Scientist: A cysteine sits where this minibinder pairs with the strands of its target, a spore coat protein U domain-containing protein from Pseudoalteromonas.

The target is: MNTLLKSLLAATAITSMGAAAAVLDTSGTEAKFTFEGTIQPMCKTSSGNNNSVTGLKLDSSQQTQEIGTLDVWCNTGENATTEYTSANGGFLVANNAKGSKIAYTLNIGDTAGIDLQTGAYKHTKATAAGTGSAGETQATSLKITPQSNGLNDAGTYSDTITVTVSPN

The 68-residue starting binder is: DIYRPMPFLKGKKIKEATRTETDESTTYKAILENGDIYIFIQHKNGRNDLYAYGPDPKYTYPMPITAQ

Co-folded model of the target and the binder:
């Protein structure tokens, strides 16, 4: 057996074994586990038992009366932006030939005396981000105080308040 | 018909819309071309819920008022 052939074979084998061994050694020395999940941004809005109200009193007492509740929650931050607009520009409008109007003010929870005649009203709703329960937020009470005088024209008075919801 | 419970969807590009009824509720679902998802649940007990999913979901919620 020729010693030069052994040396050449050993050099060739080392080169081949070294490349294969380096690949095998690196591939088998560590186990990595990657865990990921995504929670998409979301908002929830619900009205209590009424998202439409009838039978409001429009007499001279001008009582502050609940029109409903609004529950808004978003999972994207501590707050959501809500914007309140009146279809009738801050008025209840009668179904009579004159289109008779009664102005009103809006209460959003503890914030009273909101005038929608000047346009949209922005209200920041606390959403308690990161607290977990998507269905467990405190509903915001919505109330109106009509500026009725007891001598208003006959008719059925109506408006629609539209709430635009945006996450922050 | 999806526009009746969710009128703010008018003018948006809807990829898919479904309606599912159970004994307790009717559920309307819209998936928009941009990937936003809106779900309106009309419960037989009168409660309505609207869920909005997406990177920046924005929607409107009407509250009609009628007095005599």
């Amino acid at each position: 057996m020729n010693t030069l052939l052994k040396s050449l074979l050993a050099a060739t084998a080392i080169t081949s074994m070294g490349a294969a061994a380096a690949v095998l050694d690196t591939s088998g020395t560590e186990a990595k586990f990657t865990f990921e999940g995504t929670i998409q941004p979301m908002c929830k809005t619900s009205s209590g038992n009424n998202n439409s109200v009838t039978g409001l009193k429009l007499d001279s007492s001008q009582q502050t009366q609940e029109i409903g509740t609004l529950d808004v929650w978003c999972n994207t931050g501590e707050n959501a932006t809500t914007e309140y607009t009146s279809a009738n520009g801050g008025f209840l409008v009668a179904n009579n030939a004159k289109g008779s109007k009664i102005a009103y003010t809006l209460n959003i929870g503890d914030t009273a005396g909101i005038d929608l005649q000047t346009g949209a009203y922005k209200h920041t709703k606390a959403t308690a981000a990161g607290t977990g329960s998507a269905g467990e937020t405190q509903a915001t009470s919505l109330k109106i105080t009509p500026q009725s005088n007891g001598l208003n024209d006959a008719g059925t008075y109506s408006d629609t308040i539209t709430v635009t919801v945006s996450p922050n | 018909d999806i526009y009746r419970p969710m009128p703010f969807l008018k003018g948006k590009k809807i990829k898919e819309a479904t309606r599912t009824e159970t004994d307790e509720s009717t559920t309307y679902k819209a998936i928009l071309e941009n990937g936003d998802i809106y779900i309106f649940i009309q419960h037989k007990n009168g409660r309505n819920d609207l869920y909005a999913y997406g990177p920046d979901p924005k929607y409107t919620y009407p509250m009609p008022i009628t007095a005599q």

Colleague: All structures and outcomes here are computed predictions, not measurements. Binder strand 4 pairs with the target strand carrying that cysteine, C43, while binder strand 5 runs along target Y157 to V165.

Scientist: The first trial is Y59A+P64E, both in strand 5. Binder Y59 rests against target C43, T45 and V165 and hydrogen-bonds to T45, while P64 only grazes the target. What happens?

Colleague: It ranks about level, so the start remains the running best. A59 contacts target C43 and K44 but loses T45, while E64 gains backbone hydrogen bonds to target N51 and V53. A loss and a gain may cancel.

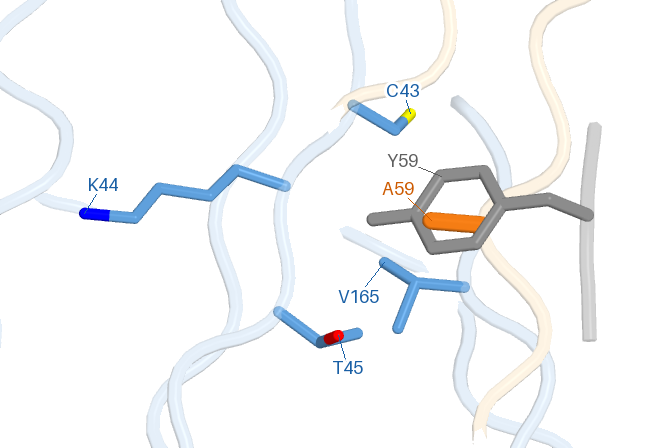
Y59A, with the old side chain gray, the new one orange, and target C43, K44, T45 and V165 blue. Dashes in these pictures mark polar contacts in a single prediction; the discussion ignores those that don't recur across predictions.

Scientist: And Y61I? This strand 5 tyrosine touches target T45, S47 and L70, hydrogen-bonding to S47.

Colleague: It ranks better and becomes the running best. I61 keeps the contact with target T45 and the backbone pairing with V163, and binder M63 now meets target I161. Isoleucine's preference for strands may outweigh the lost hydrogen bond.

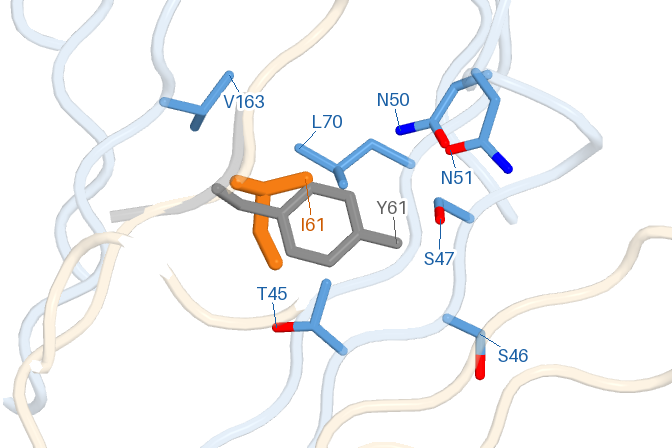
Y61I beside target T45, S47, L70 and V163.

Scientist: What about A52G+Y59D? A52, in strand 4, pairs with target C43's backbone, and Y59 lies against that cysteine.

Colleague: That is far inferior by the score, and the binder cannot be placed reliably. Glycine may loosen the strand, and aspartate may put charge against a largely nonpolar patch, but their effects cannot be separated.

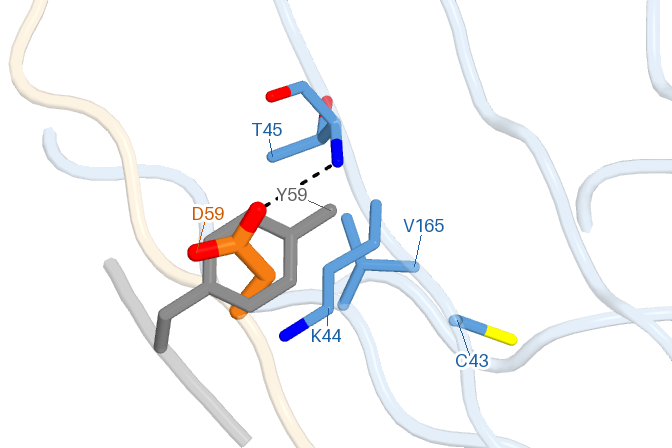
Y59D near target C43, T45 and V165.

Scientist: Next is N48R+G54L. Binder N48 in strand 4 and G54 in a loop make backbone hydrogen bonds to target S47 and P41, respectively.

Colleague: The pair underperforms in silico. Both bonds survive and R48 adds a hydrogen bond to S47, but binder P57 loses target P41 and P167, and Y59 stops packing against T45. Leucine may distort the loop.

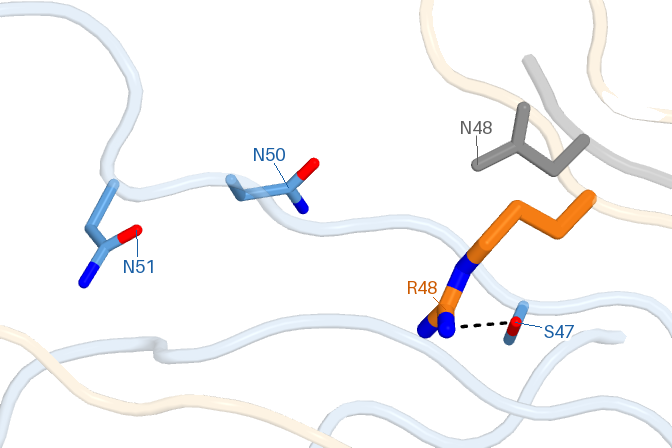
N48R with target S47, N50 and N51.

Scientist: How does G46F+I61L fare? G46, in strand 4, bonds to target N49's backbone, and I61 touches target T45.

Colleague: It ranks worse. F46 finds no lasting contact, and L61 loses T45 while staying paired with target V163. Position 46 may need glycine's flexibility, or 61 a side chain branched near the backbone.

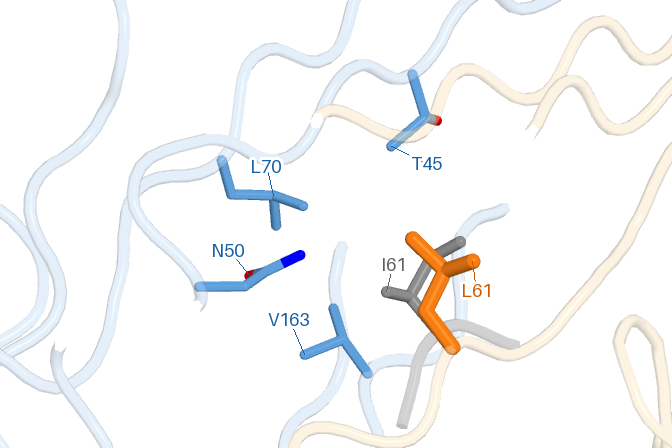
I61L among target T45, L70 and V163.

Scientist: And T60L alone? This strand 5 threonine lies against target T162 and T164.

Colleague: It is inferior by the score. L60 keeps only T162, and binder M63 loses target I161. A small polar side chain may sit better beside those threonines.

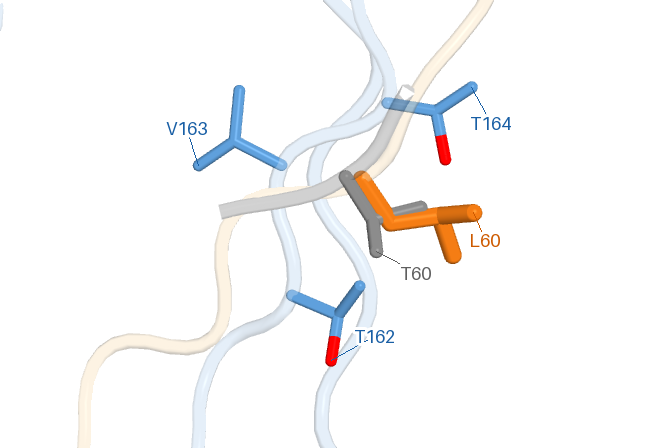
T60L opposite target T162, V163 and T164.

Scientist: Consider L50N+P64E. Binder L50, in strand 4, meets target T45 only through the backbone, and P64 brushes target V53, D159 and T160.

Colleague: This outperforms the running best in silico, and both substitutions carry forward. Binder N50 adds a side-chain hydrogen bond to T45. E64 pairs with the backbone of target N51 and V53, touches S52 and hydrogen-bonds to T160. Replacing proline frees a backbone NH, which plausibly helps, though either substitution could contribute.

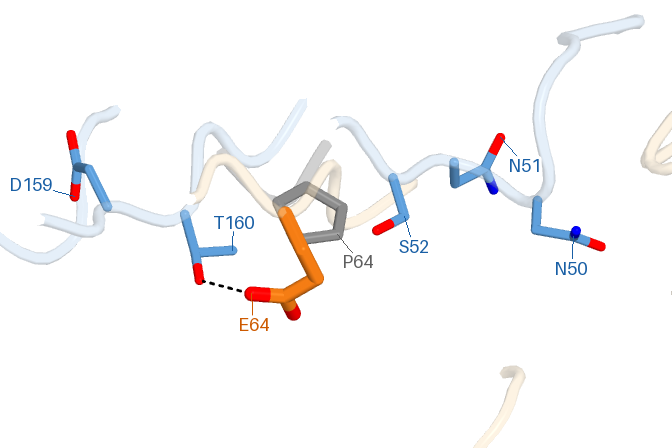
P64E near target N51, S52 and T160.

Scientist: What does T60I do? T60 still contacts target T162 and T164.

Colleague: It ranks far worse. I60 keeps only T162, and binder Y59 loses its hold on target T45. Isoleucine branches like threonine, so I infer that small size or the hydroxyl matters more than branching.

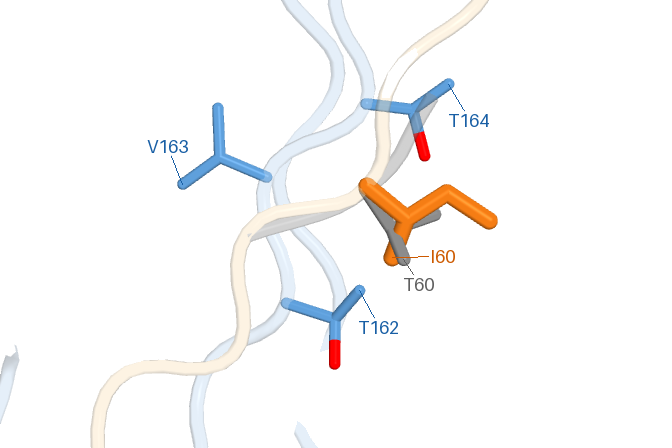
T60I beside target T162, V163 and T164.

Scientist: Then N50E+Y59S? Both original binder residues hydrogen-bond to target T45, and Y59 also covers target V165.

Colleague: The variant underperforms heavily in silico, with no dependable bound arrangement. Serine may leave the nonpolar patch uncovered, and glutamate cannot donate a side-chain hydrogen bond as asparagine can, but there are no contacts to check this against.

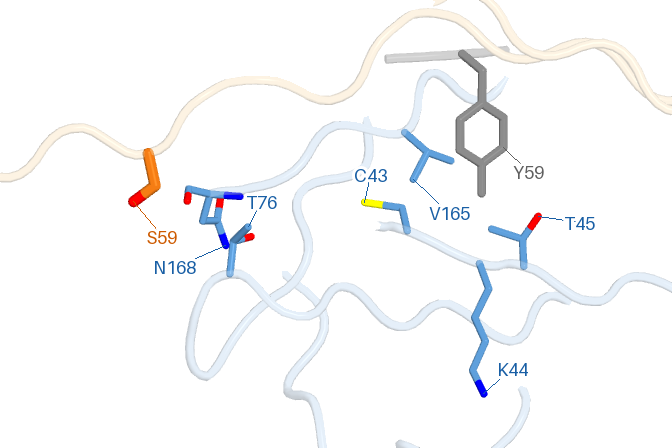
Y59S overlaid on the earlier design's pose, near target C43, T45 and V165.

Scientist: How about N48Q+Y59I? N48 pairs with target S47 and hydrogen-bonds to N51, while Y59 sits against target T45 and V165.

Colleague: It is superior by the score and becomes the running best. Q48 keeps those bonds and reaches target N50, as does binder Q42. I59 lies across target C43, K44 and T45, and binder P57 gains target M42 and C43, although T60 loses its packing. Nonpolar cover for the cysteine and a longer amide may both help.

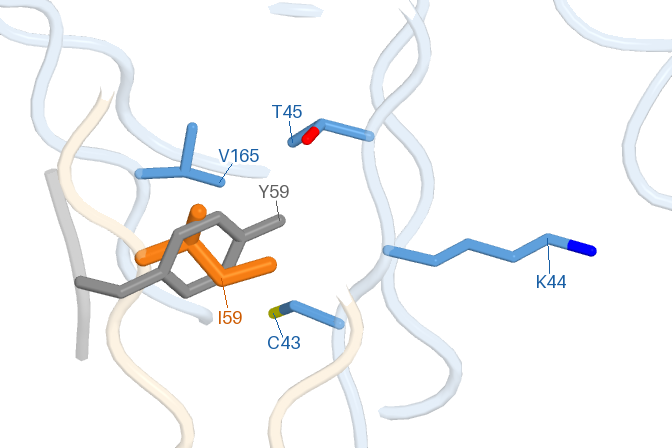
Y59I against target C43, K44, T45 and V165.

Scientist: What of G54P? That loop glycine bonds to target P41's backbone.

Colleague: It is far inferior by the score. P54 merely skims target Q40 and P41, the bond disappears, and binder P57 loses target P41, M42 and C43. Proline lacks a backbone NH, and this loop probably needs glycine's freedom too.

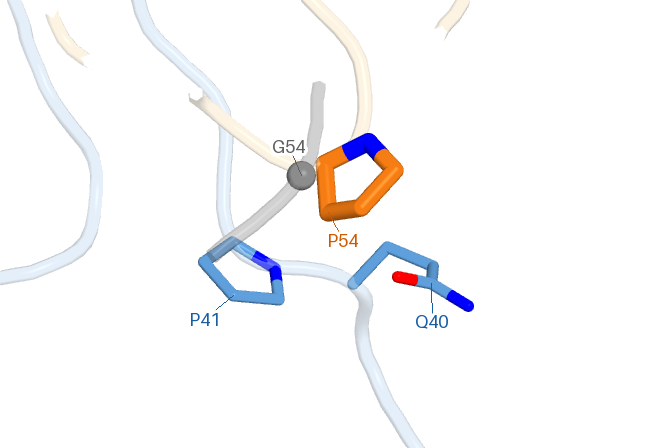
G54P beside target Q40 and P41.

Scientist: Take N50Y+I59A. Binder N50 hydrogen-bonds to target T45, and I59 spans target C43 to T45.

Colleague: Together they rank far worse. Backbone pairing persists, but neither new side chain engages T45. Alanine at 59 costs nothing overall in its earlier combination, so losing the asparagine may matter considerably.

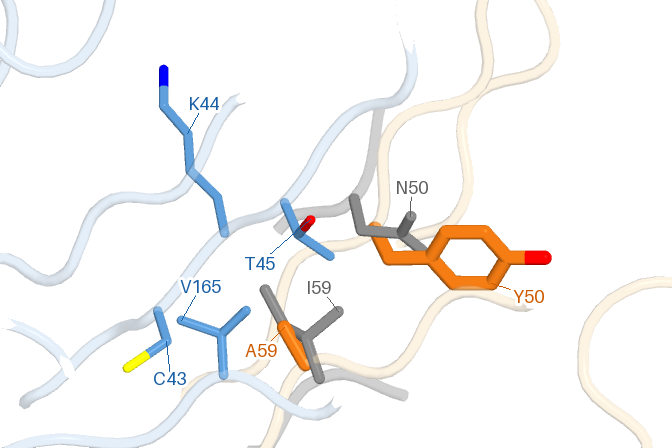
I59A and N50Y with target C43, K44, T45 and V165.

Scientist: And N50L by itself, returning that partner of target T45 to leucine?

Colleague: It underperforms in silico by a wide margin. L50 keeps the backbone bond but loses the side-chain one, and binder I61 loses target L70. This isolates the asparagine's value and suggests that its hydrogen bond is the reason.

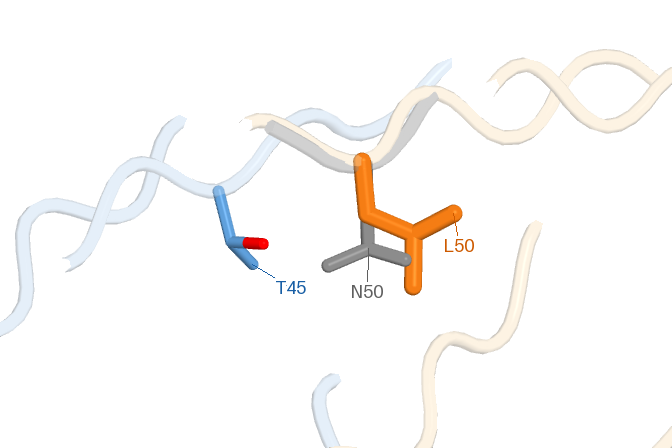
N50L next to target T45.

Scientist: What happens with A67I? Binder A67, in strand 5, nestles against target L56 and L58 and pairs with Y157.

Colleague: It ranks far worse. The isoleucine keeps those contacts, but binder E64 loses target S52 and T160. Extra bulk may shift the strand.

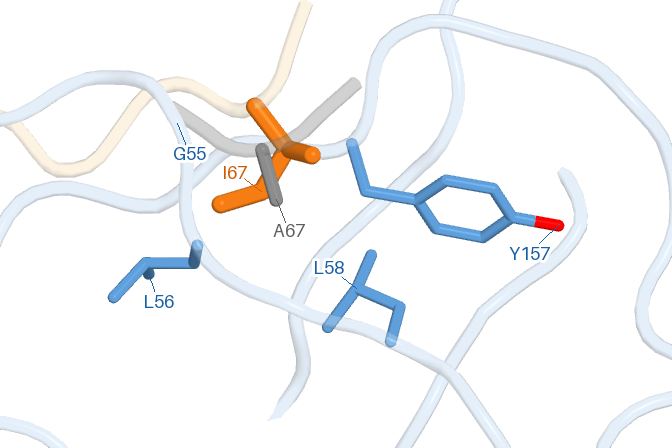
A67I among target L56, L58 and Y157.

Scientist: And H43S+Q48Y? H43, in strand 3, hardly reaches target N50. Q48 touches target N50 and N51, hydrogen-bonding to the latter.

Colleague: That is inferior by the score. S43 has no stable contact. Y48 still touches both asparagines but drops the N51 hydrogen bond, and binder Q42 loses its bond to target N50. This polar loop may prefer an amide partner.

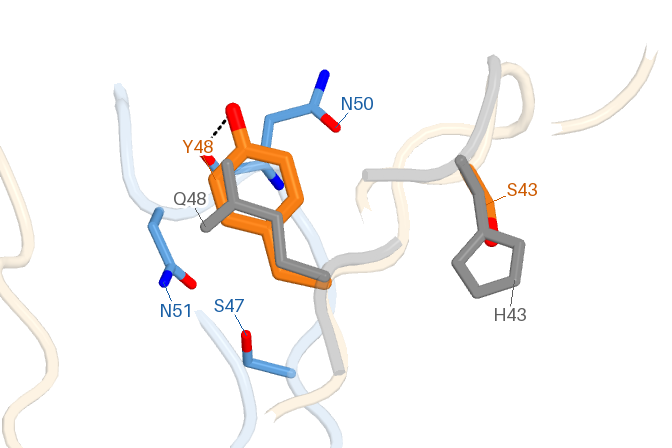
Q48Y and H43S near target S47, N50 and N51.

Scientist: What about M63Q+Q68M? M63, in strand 5, touches target L142 and pairs with I161, while the terminal Q68 rests on target T156.

Colleague: The ranking is essentially unchanged, so neither is kept. Q63 trades L142 for packing and hydrogen bonds with target N51 and I67, and M68 still touches T156. Polar gains may offset the lost nonpolar contact.

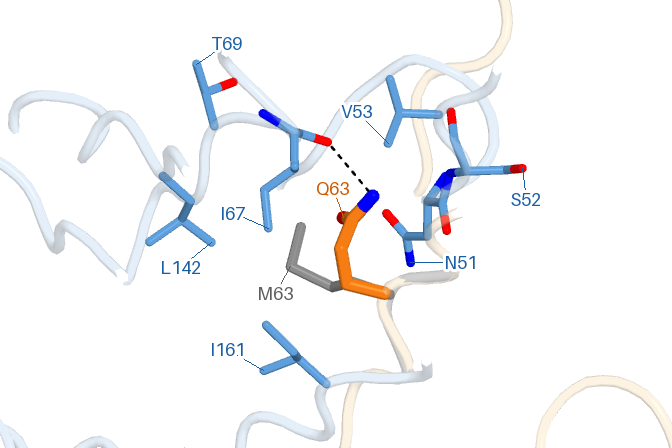
M63Q with target N51, I67, L142 and I161.

Scientist: Which design is best overall?

Colleague: The one carrying N48Q+L50N+Y59I+Y61I+P64E. It ranks far better than the start, and its interface is predicted with confidence.

Its sequence is: DIYRPMPFLKGKKIKEATRTETDESTTYKAILENGDIYIFIQHKNGRQDNYAYGPDPKITIPMEITAQ

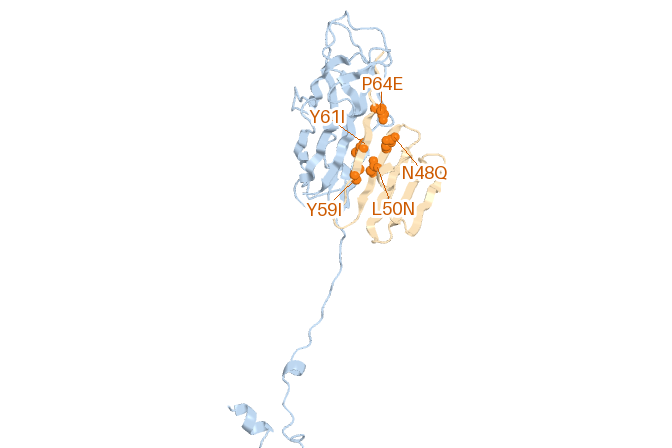
The final complex, with the target pale blue, the binder pale orange and side chains that differ from the start as orange spheres.

Scientist: So what does this target want from a binder?

Colleague: The predictions favor backbone pairing along target P41 to S47 and Y157 to V165, extended to target N51, V53 and G55 by binder E64 and T66. On the binder, they favor asparagine at 50 to hydrogen-bond with target T45, isoleucine at 61 to pack beside it, glycine at 54, threonine at 60 and a small alanine at 67. Isoleucine at 59 over the cysteine, glutamine at 48, glutamate at 64 and glycine at 46 also look favorable, though only from paired substitutions.

They disfavor proline at 54, leucine at 50, and larger nonpolar side chains at 60 or 67. With less certainty, they also argue against aspartate or serine at 59, glycine at 52, and bulky residues at 46, 48 or 54.